Burying a charged or polar group costs it its water, and a binder must repay that cost with a well-placed partner. The site examined here, on a PemK-like, MazF-like toxin from Haloferacales, posed this problem across strands, loops and a short helical stretch, where acidic and basic side chains lay among aromatic and aliphatic ones. The binder was an antibody Fv. All structures and binding outcomes described here were computed, and none came from an assay.

Target sequence: MLLEQGAIIWAVDPFKDNGEGRPWLVIGNSEAPFHGEQYICLALTSKTYHDEALPLREDDYDDAPLSMQSHIMPWSVATIERKDIERYVTAVGRHPLEKALERLGRYIDIDD

Starting design: VH: QVQLLESGAELARPGASVKLSCKASGYTFSKFSMQWVRQRPGQGLEWIGAILTFGGDTRYSQKFKGKATLTADTSSSTASMQLSSLASEDSAVYYCARDGPVIAYWGQGTSVTVSS VL: DIQMTQSPSSLSASLGGKVTITCKANQDIDNMLAWYQHKPGKGPRLLIYYGSILHSGISSRFSGSGSGRDYSFSISNLEPEDAATYYCLQSIKSPLTFGGGTKLEIK

Backbone model:
Amino acid sequence: MLLEQGAIIWAVDPFKDNGEGRPWLVIGNSEAPFHGEQYICLALTSKTYHDEALPLREDDYDDAPLSMQSHIMPWSVATIERKDIERYVTAVGRHPLEKALERLGRYIDIDD
Amino acid sequence: QVQLLESGAELARPGASVKLSCKASGYTFSKFSMQWVRQRPGQGLEWIGAILTFGGDTRYSQKFKGKATLTADTSSSTASMQLSSLASEDSAVYYCARDGPVIAYWGQGTSVTVSS
Amino acid sequence: DIQMTQSPSSLSASLGGKVTITCKANQDIDNMLAWYQHKPGKGPRLLIYYGSILHSGISSRFSGSGSGRDYSFSISNLEPEDAATYYCLQSIKSPLTFGGGTKLEIK
């Protein structure tokens, strides 16, 4: 079975060398190479606040909300390997996912 | 309402195997991981491992690799733990717990007694 | 592995009193710490998560605080039902690890 887009997982943070986990939003779809063995994700945060971060409201979750006020960081992209996923936490609906992808798209468009 | 109902007490001889079950209700079983924890007599709580229920991926404490095997059946919303090659030190109460944003929902515990 | 050192291992207190239990991690756990009450014959009961957040339905007599490596848990206005064993649990990193437990007796 594969993780669906919009799943929120707890997985090892590849930017830290200590095995520490953090929450990630799955944004990759089934057409990505190696989908299922790795997932394209955006990091979530409750600590750092930036105007470009996307707040998650209680009604954005398809299931239980995260315990702290959380934001999607649409610039914080990583490929998360299946072996590094510790647990499945919750999920968001279509709307927050669409906003995140739209915001990421702005950052990776070709410069004029 | 989330509920985890564990199987009944087990009495086993050394060298046998037992399979403990944890039936979940009140939530979408495949969306959450299941944790397994034990408590030996007179001791504290000890993490055994976890299963990511929709894909069947497992994580084990090093101590329990080769001892415990975690499985999940999404069609029956049941997580299971098989304990193999039982010894007296495996006598304990075994708990399942649903993980999500927080580990809040626990089964009542299954007592396993291994005696010669 | 993250080691959780919980203190004290046991204590005895009077009704209406207050007790404090501590857990110290051997590395920063970033508030990924929960406190549980455990009574014989029952599953553990979540009281506090993320270091300080009271779980739904739990009395405000329970509280948690701390950050980094050092965490505290308190029960005020002790009631007979508070007699139990209490555990901290870190969840920032696998394997998940519990503190050694604190057995609370009410005299």
């Amino acid at each position: 079975m594969l993780l669906e887009q919009g799943a929120i997982i707890w997985a090892v943070d590849p930017f830290k060398d200590n095995g520490e986990g953090r929450p990630w939003l799955v944004i990759g779809n089934s057409e990505a190479p190696f989908h299922g063995e790795q997932y394209i994700c955006l990091a979530l945060t409750s600590k750092t606040y930036h105007d470009e971060a996307l707040p998650l409201r209680e009604d954005d979750y398809d299931d239980a909300p995260l315990s702290m006020q959380s934001h999607i960081m649409p610039w914080s992209v990583a490929t998360i390997e299946r072996k590094d996923i510790e647990r499945y936490v919750t999920a968001v609906g279509r709307h927050p996912l669409e906003k995140a992808l739209e915001r990421l798209g702005r950052y990776i468009d070709i410069d004029d | 309402q989330v509920q985890l109902l564990e199987s009944g007490a087990e009495l086993a001889r050394p060298g046998a195997s037992v399979k403990l079950s944890c039936k979940a209700s009140g939530y979408t079983f495949s969306k959450f991981s299941m944790q397994w924890v034990r408590q030996r007599p007179g001791q504290g709580l000890e993490w055994i491992g976890a299963i990511l229920t929709f894909g069947g991926d497992t994580r084990y404490s090093q101590k329990f690799k080769g001892k415990a095997t975690l499985t999940a059946d999404t069609s029956s919303s049941t997580a299971s733990m098989q304990l193999s090659s039982l010894a007296s030190e495996d006598s304990a109460v075994y708990y399942c717990a649903r993980d999500g944003p927080v580990i809040a929902y626990w089964g009542q515990g299954t007592s396993v007694t291994v005696s010669s | 592995d993250i080691q959780m050192t919980q203190s004290p291992s046991s204590l005895s207190a009077s009704l209406g009193g207050k007790v404090t239990i501590t857990c110290k991690a051997n590395q920063d756990i970033d508030n990924m710490l929960a406190w549980y009450q455990h009574k014989p014959g029952k599953g553990p009961r979540l009281l506090i998560y993320y270091g300080s957040i009271l779980h739904s339905g739990i009395s405000s007599r329970f509280s948690g605080s701390g950050s980094g490596r050092d965490y505290s848990f308190s029960i005020s206005n002790l009631e007979p039902e508070d007699a139990a064993t209490y555990y901290c649990l870190q969840s920032i990193k696998s394997p998940l690890t519990f503190g050694g437990g604190t057995k609370l007796e009410i005299k």

Residues are numbered sequentially along each chain, not by an antibody scheme. Binder residues are marked HC (heavy chain) or LC (light chain), and unmarked residues belong to the target. Each step was made on the running best and compared with it.

## Step 1: LC Asp30 and Ile53

After LC Asp30 to Met and LC Ile53 to Leu, predicted binding was sharply reduced. LC Asp30, in CDR-L1, had formed a salt bridge with Lys47, while LC Ile53, in CDR-L2, had rested against Met68. The variant could not be placed reliably on the target. Methionine cannot pair with a charge, which seemed the likelier cause, although the altered branching of leucine may have contributed.

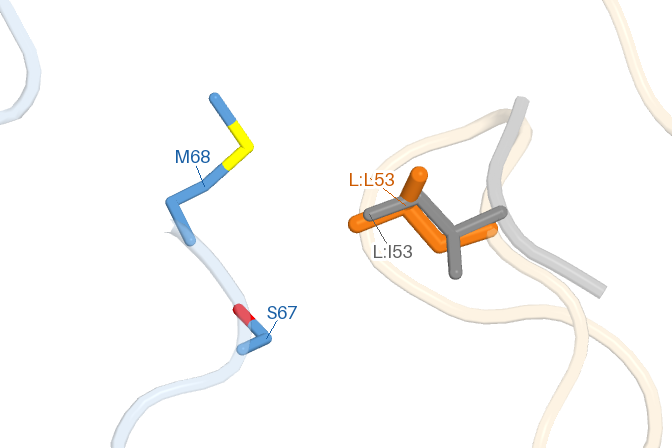
LC Ile53 to Leu near Ser67 and Met68, with the old side chain in gray, the new in orange and target residues in blue. Dashes in these pictures mark polar contacts in a single prediction; the text counts only contacts that most of the models share.

## Step 2: HC Phe54 and LC Ile92

With HC Phe54 to Ile and LC Ile92 to Asn, the binder was predicted to hold the target far less firmly. The CDR-H2 ring of HC Phe54 had covered Met1, Leu2, Leu3 and Tyr88. LC Ile92, in CDR-L3, had lain against Glu20, with a hydrogen bond joining its backbone to that of Gly21. No dependable binding mode emerged. Both substitutions reduced nonpolar surface, so either could have been responsible.

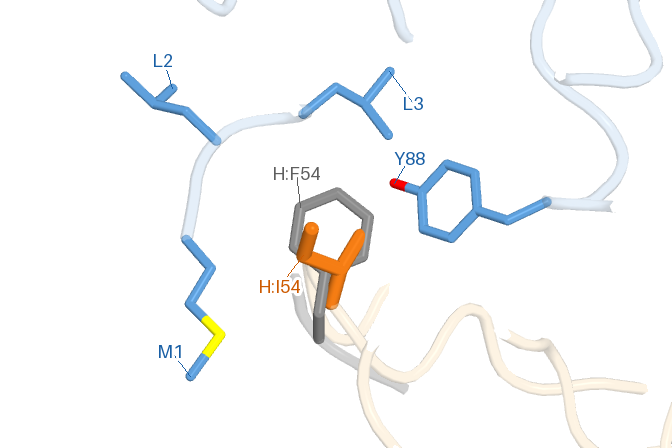
HC Phe54 to Ile beside target Met1, Leu2, Leu3 and Tyr88.

## Step 3: HC Phe54 and Gly100

HC Phe54 to Asp together with HC Gly100 to Asn greatly weakened predicted binding, and the geometry of the complex became uncertain. Aspartate introduced a charge where the ring had met a largely nonpolar patch, probably at a cost in desolvation. HC Gly100, in CDR-H3, had only grazed Arg87, Tyr88 and Val89, but there may have been little room there for a side chain.

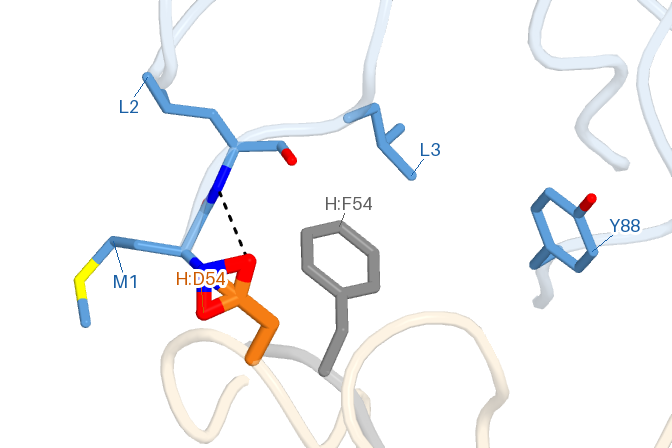
HC Phe54 to Asp beside target Met1, Leu2, Leu3 and Tyr88.

## Step 4: HC Gly55 and LC Lys93

Introduced together, HC Gly55 to Glu and LC Lys93 to His were a large predicted setback. HC Gly55, in CDR-H2, had sat at the fringe of Met1 and Arg82. LC Lys93, in CDR-L3, had hydrogen-bonded to the backbone of Asn18 and leaned on Gly19. The variant had no trustworthy placement. Histidine may have lacked the reach of lysine, or the heavy-chain loop may have needed the flexibility of glycine.

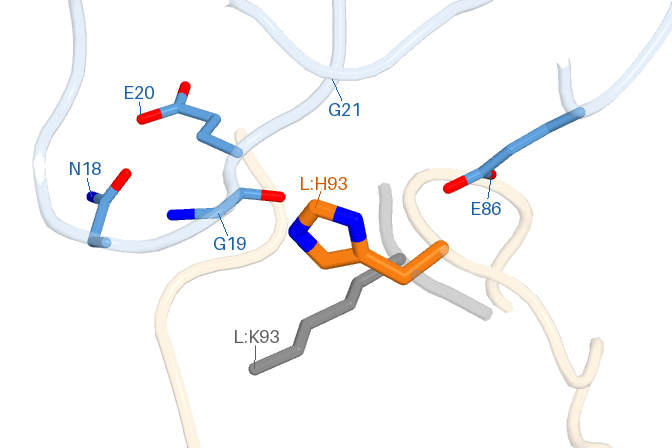
LC Lys93 to His with target Asn18, Gly19, Glu20, Gly21 and Glu86.

## Step 5: HC Lys31 and Asp99

Following HC Lys31 to Tyr and HC Asp99 to Gln, computed binding fell steeply. HC Lys31, in CDR-H1, had made only glancing contact with Asp63 and Tyr88, whereas HC Asp99, in CDR-H3, had lain against Arg87 in a salt bridge. How the variant would sit was unresolved. Neutralizing the partner of Arg87 was a plausible cause, though it was not tested alone.

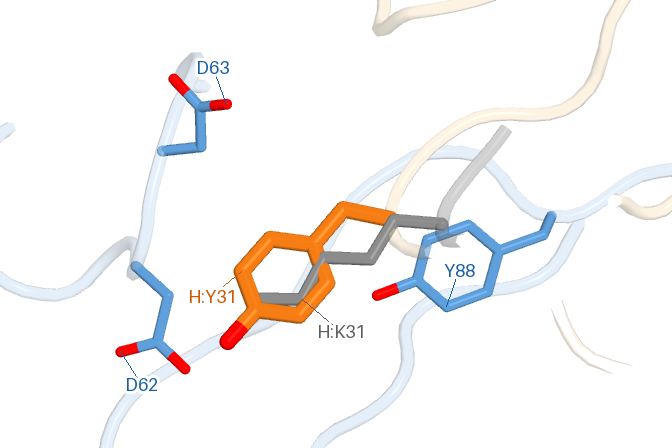
HC Lys31 to Tyr near target Asp62, Asp63 and Tyr88.

## Step 6: HC Ser33 and LC Ile92

Carrying HC Ser33 to Arg and LC Ile92 to Val, the binder was expected to grip much more weakly. HC Ser33, in CDR-H1, had hydrogen-bonded to the backbone of Tyr88. No reliable complex was obtained, but a long, positive side chain there could have been crowded and repelled by nearby Arg87. Valine also shortened the side chain that had met Glu20.

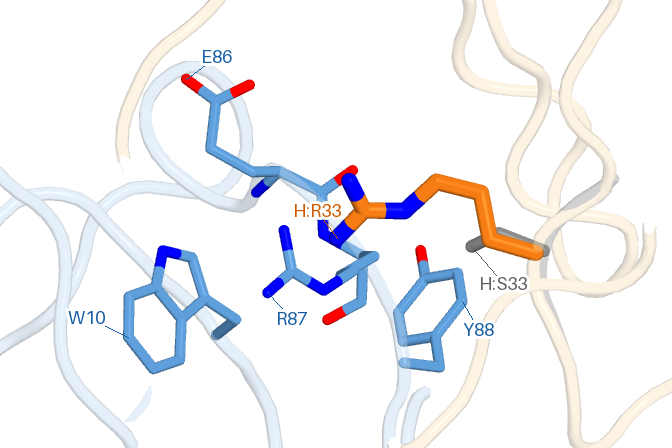
HC Ser33 to Arg, with the variant laid onto the earlier design's pose, beside target Trp10, Glu86, Arg87 and Tyr88.

## Step 7: HC Asp57 and LC Ile92

HC Asp57 to Ser combined with LC Ile92 to Leu severely weakened modelled binding, leaving no credible arrangement of the complex. HC Asp57, in CDR-H2, had formed a salt bridge with the helical Arg82, which neutral serine could not reproduce. Leucine kept the size of LC Ile92 but changed its shape. Because every replacement of that isoleucine came with a heavy-chain substitution, its own importance stayed unknown.

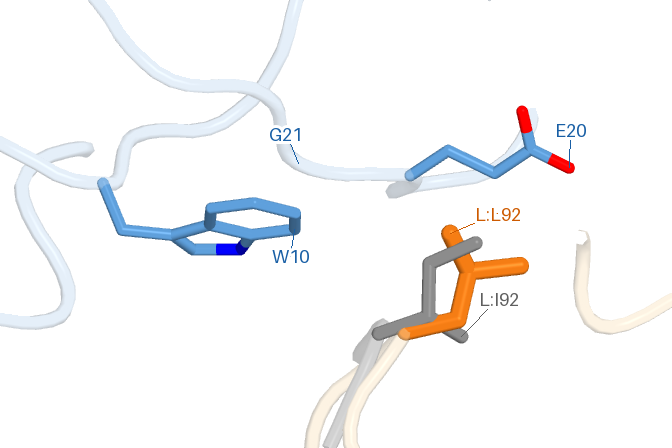
LC Ile92 to Leu near target Trp10, Glu20 and Gly21.

## Step 8: HC Gly100

On its own, HC Gly100 to Arg was a major setback for predicted binding. Glycine had merely skirted the strand from Arg87 to Val89, yet with arginine the binder could not be positioned with confidence. Lack of space, or a loop conformation that required glycine, would fit both this result and that of asparagine in step 3. A residue with little contact was thus not necessarily free to change. The starting design remained the running best.

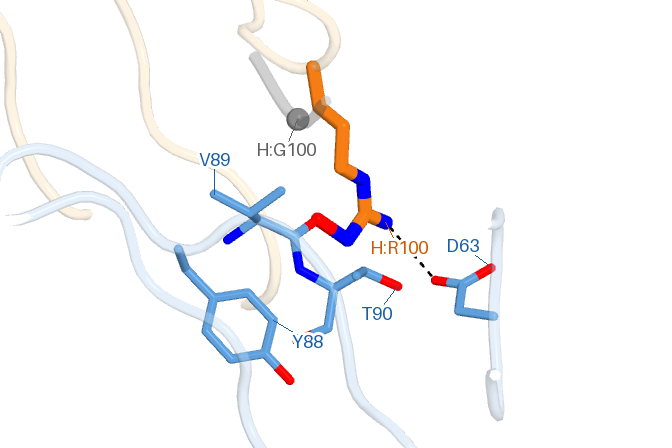
HC Gly100 to Arg near target Asp63, Tyr88, Val89 and Thr90.

## Step 9: LC Met32 and Leu96

After LC Met32 to Gln and LC Leu96 to Tyr, predicted binding improved. In CDR-L1, glutamine lay against Trp10 as methionine had. In CDR-L3, leucine had made no consistent contact, whereas tyrosine hydrogen-bonded to Arg87. Elsewhere, HC Arg59 gained a salt bridge with Glu86, and the backbones of LC Ser91 and LC Ile92 gained hydrogen bonds to Arg87 and Trp10, respectively. The reach and hydroxyl group of tyrosine offered a reasonable explanation, but neither substitution was isolated. Both were carried forward.

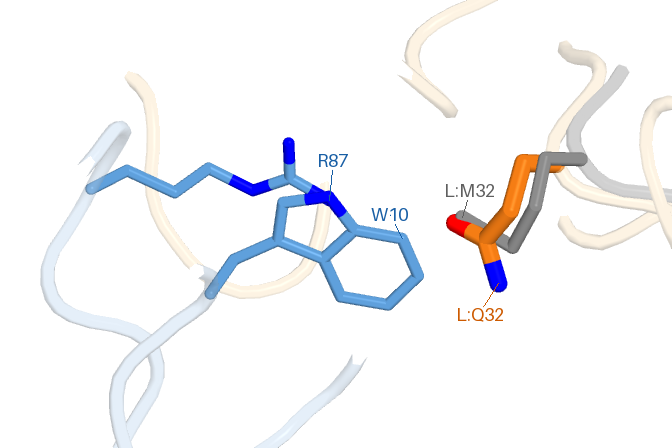
LC Met32 to Gln with target Trp10 and Arg87.

## Step 10: HC Phe32 and Phe54

With HC Phe32 to Val and HC Phe54 to Val, the modelled hold on the target was far looser. HC Phe32, in CDR-H1, had lain against Tyr88 in the running best, and valine only brushed it. HC Val54 reached Met1, Leu2 and Tyr88 but no longer Leu3. New hydrogen bonds formed to Tyr88, while HC Lys31 lost its contact with that residue and its salt bridge to Asp63, and HC Arg59 lost its bridge to Glu86. The gains apparently did not repay these losses and the removal of the rings.

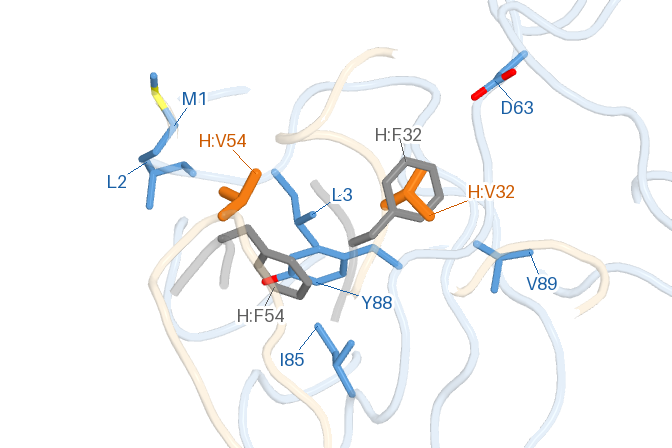
HC Phe54 to Val and HC Phe32 to Val with target Met1, Leu2, Leu3, Asp63, Ile85, Tyr88 and Val89.

## Step 11: HC Pro101

HC Pro101 to Glu greatly strengthened predicted binding. Proline, in CDR-H3, had touched Val89. Glutamate kept that contact, extended to Leu66 and Ser67, and hydrogen-bonded to both the backbone and the side chain of Ser67. LC Tyr49 and LC Tyr50 also engaged Ser67, although the latter lost a hydrogen bond to Ser46. The carboxylate probably satisfied donors in this target loop, which proline could not do. The substitution joined the running best.

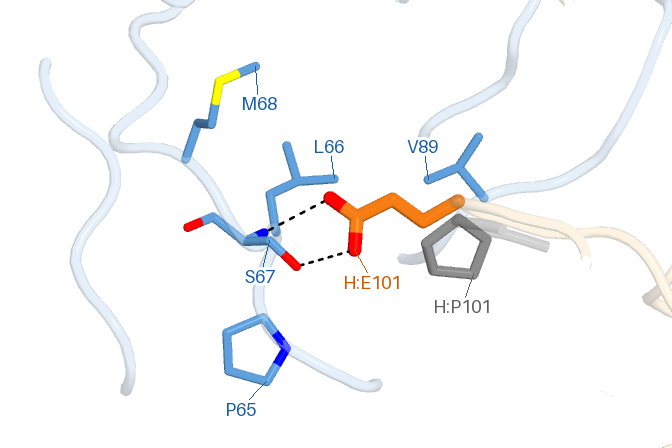
HC Pro101 to Glu with target Pro65, Leu66, Ser67, Met68 and Val89.

## Step 12: HC Phe32 and Leu52

Made together, HC Phe32 to Ile and HC Leu52 to Tyr were a predicted setback. Isoleucine lost the contact that HC Phe32 had made with Tyr88. HC Leu52, in CDR-H2, had nestled against Ile85 and Glu86, whereas tyrosine hydrogen-bonded to Glu86 and left Ile85, which HC Phe54 then touched. As in step 10, added hydrogen bonds accompanied a poorer result when the ring at HC position 32 was removed, suggesting, without proving, that it mattered. Neither substitution was kept.

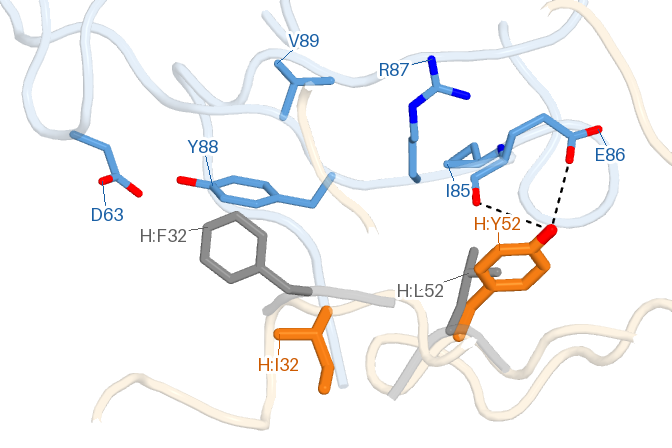
HC Leu52 to Tyr and HC Phe32 to Ile with target Asp63 and the stretch from Ile85 to Val89.

## Step 13: LC Tyr49 and Ser94

Following LC Tyr49 to Leu and LC Ser94 to Arg, computed binding improved. The framework tyrosine had rested on Ser67 and hydrogen-bonded to it, while leucine scarcely reached it. In CDR-L3, arginine replaced the hydrogen bond from serine to Glu86 with a salt bridge and close packing. HC Arg59 shifted toward Arg82 and Lys83, and HC Glu101 lost contact with Val89. The new charge pair was the likelier source of the gain, though the effects were not separated. Both substitutions were carried forward.

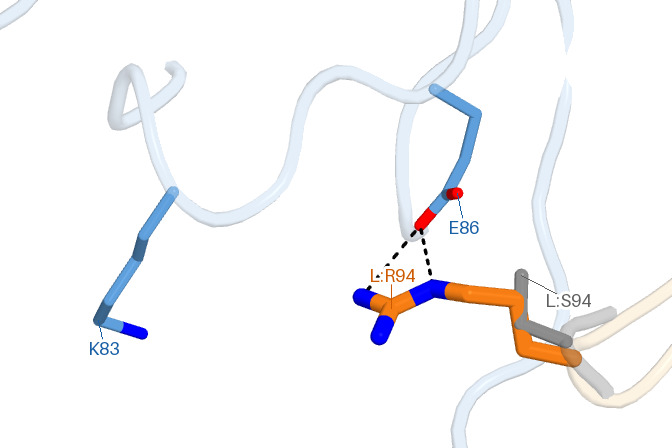
LC Ser94 to Arg with target Lys83 and Glu86.

## Step 14: LC Tyr50

With LC Tyr50 to Gln, the binder was predicted to hold the target about as firmly. The CDR-L2 tyrosine had contacted Ser67 and Met68, and glutamine retained only Met68. The ring therefore seemed dispensable, perhaps because HC Glu101 already secured Ser67. The running best kept tyrosine.

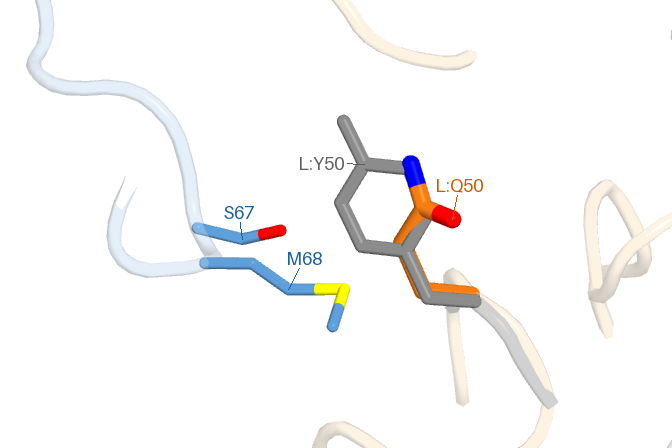
LC Tyr50 to Gln beside target Ser67 and Met68.

## Step 15: HC Phe54

HC Phe54 to Tyr had essentially no effect on predicted binding. Phenylalanine had lain over Met1 and Leu3, and tyrosine lay over Met1 and Leu2. The preserved ring may explain the contrast with isoleucine, aspartate and valine, although each of those had a companion substitution. Phenylalanine was retained.

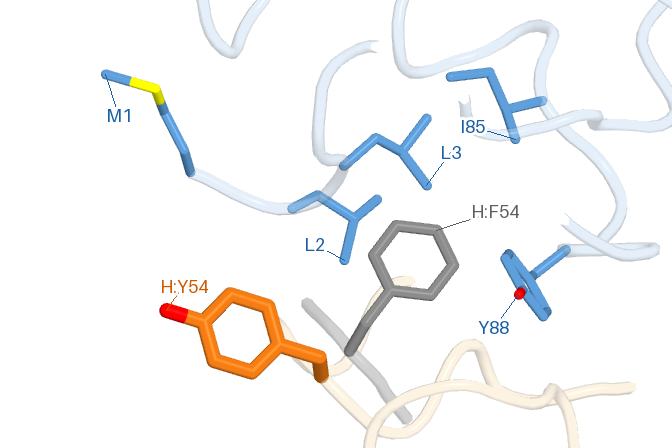
HC Phe54 to Tyr with target Met1, Leu2, Leu3, Ile85 and Tyr88.

## The overall best and its interface

The best design came from step 13 and combined HC Glu101 with LC Gln32, Leu49, Arg94 and Tyr96. Its interface was modelled with confidence, and it was predicted to bind far better than the start.

Final design: VH: QVQLLESGAELARPGASVKLSCKASGYTFSKFSMQWVRQRPGQGLEWIGAILTFGGDTRYSQKFKGKATLTADTSSSTASMQLSSLASEDSAVYYCARDGEVIAYWGQGTSVTVSS VL: DIQMTQSPSSLSASLGGKVTITCKANQDIDNQLAWYQHKPGKGPRLLILYGSILHSGISSRFSGSGSGRDYSFSISNLEPEDAATYYCLQSIKRPYTFGGGTKLEIK

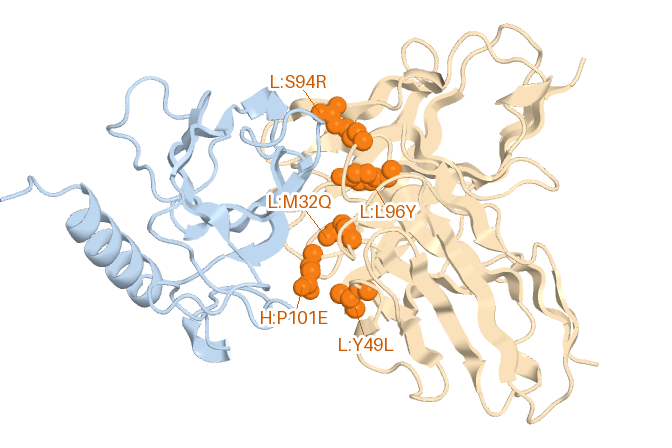
The whole final complex, with the target in pale blue, the binder in pale orange and side chains that differ from the start as orange spheres.

The predictions favored a binder that matched the charges along the stretch from Arg82 to Arg87: aspartate at HC 57 for Arg82, arginine at LC 94 for Glu86, and aspartate at HC 99 with tyrosine at LC 96 for Arg87. HC Arg59 bonded to the backbone of this stretch, and LC Asp30 paired with Lys47. The clearest individual gain was glutamate at HC 101, accepting hydrogen bonds from Ser67, and the clearest constraint was at HC 100, where glycine was favored.

On evidence mostly from paired substitutions, the predictions also favored aromatic rings at HC 32 for Tyr88 and at HC 54 for the N-terminal patch, a small residue at HC 33, and retention of LC Ile92 and LC Lys93 along the segment from Asn18 to Gly21. LC 49 and LC 50 appeared more permissive. The changes to avoid were neutralizing the paired aspartates, adding bulk beside the Arg87 to Val89 strand at HC 33 or HC 100, and trading the heavy-chain rings for smaller side chains, even when new hydrogen bonds appeared in exchange.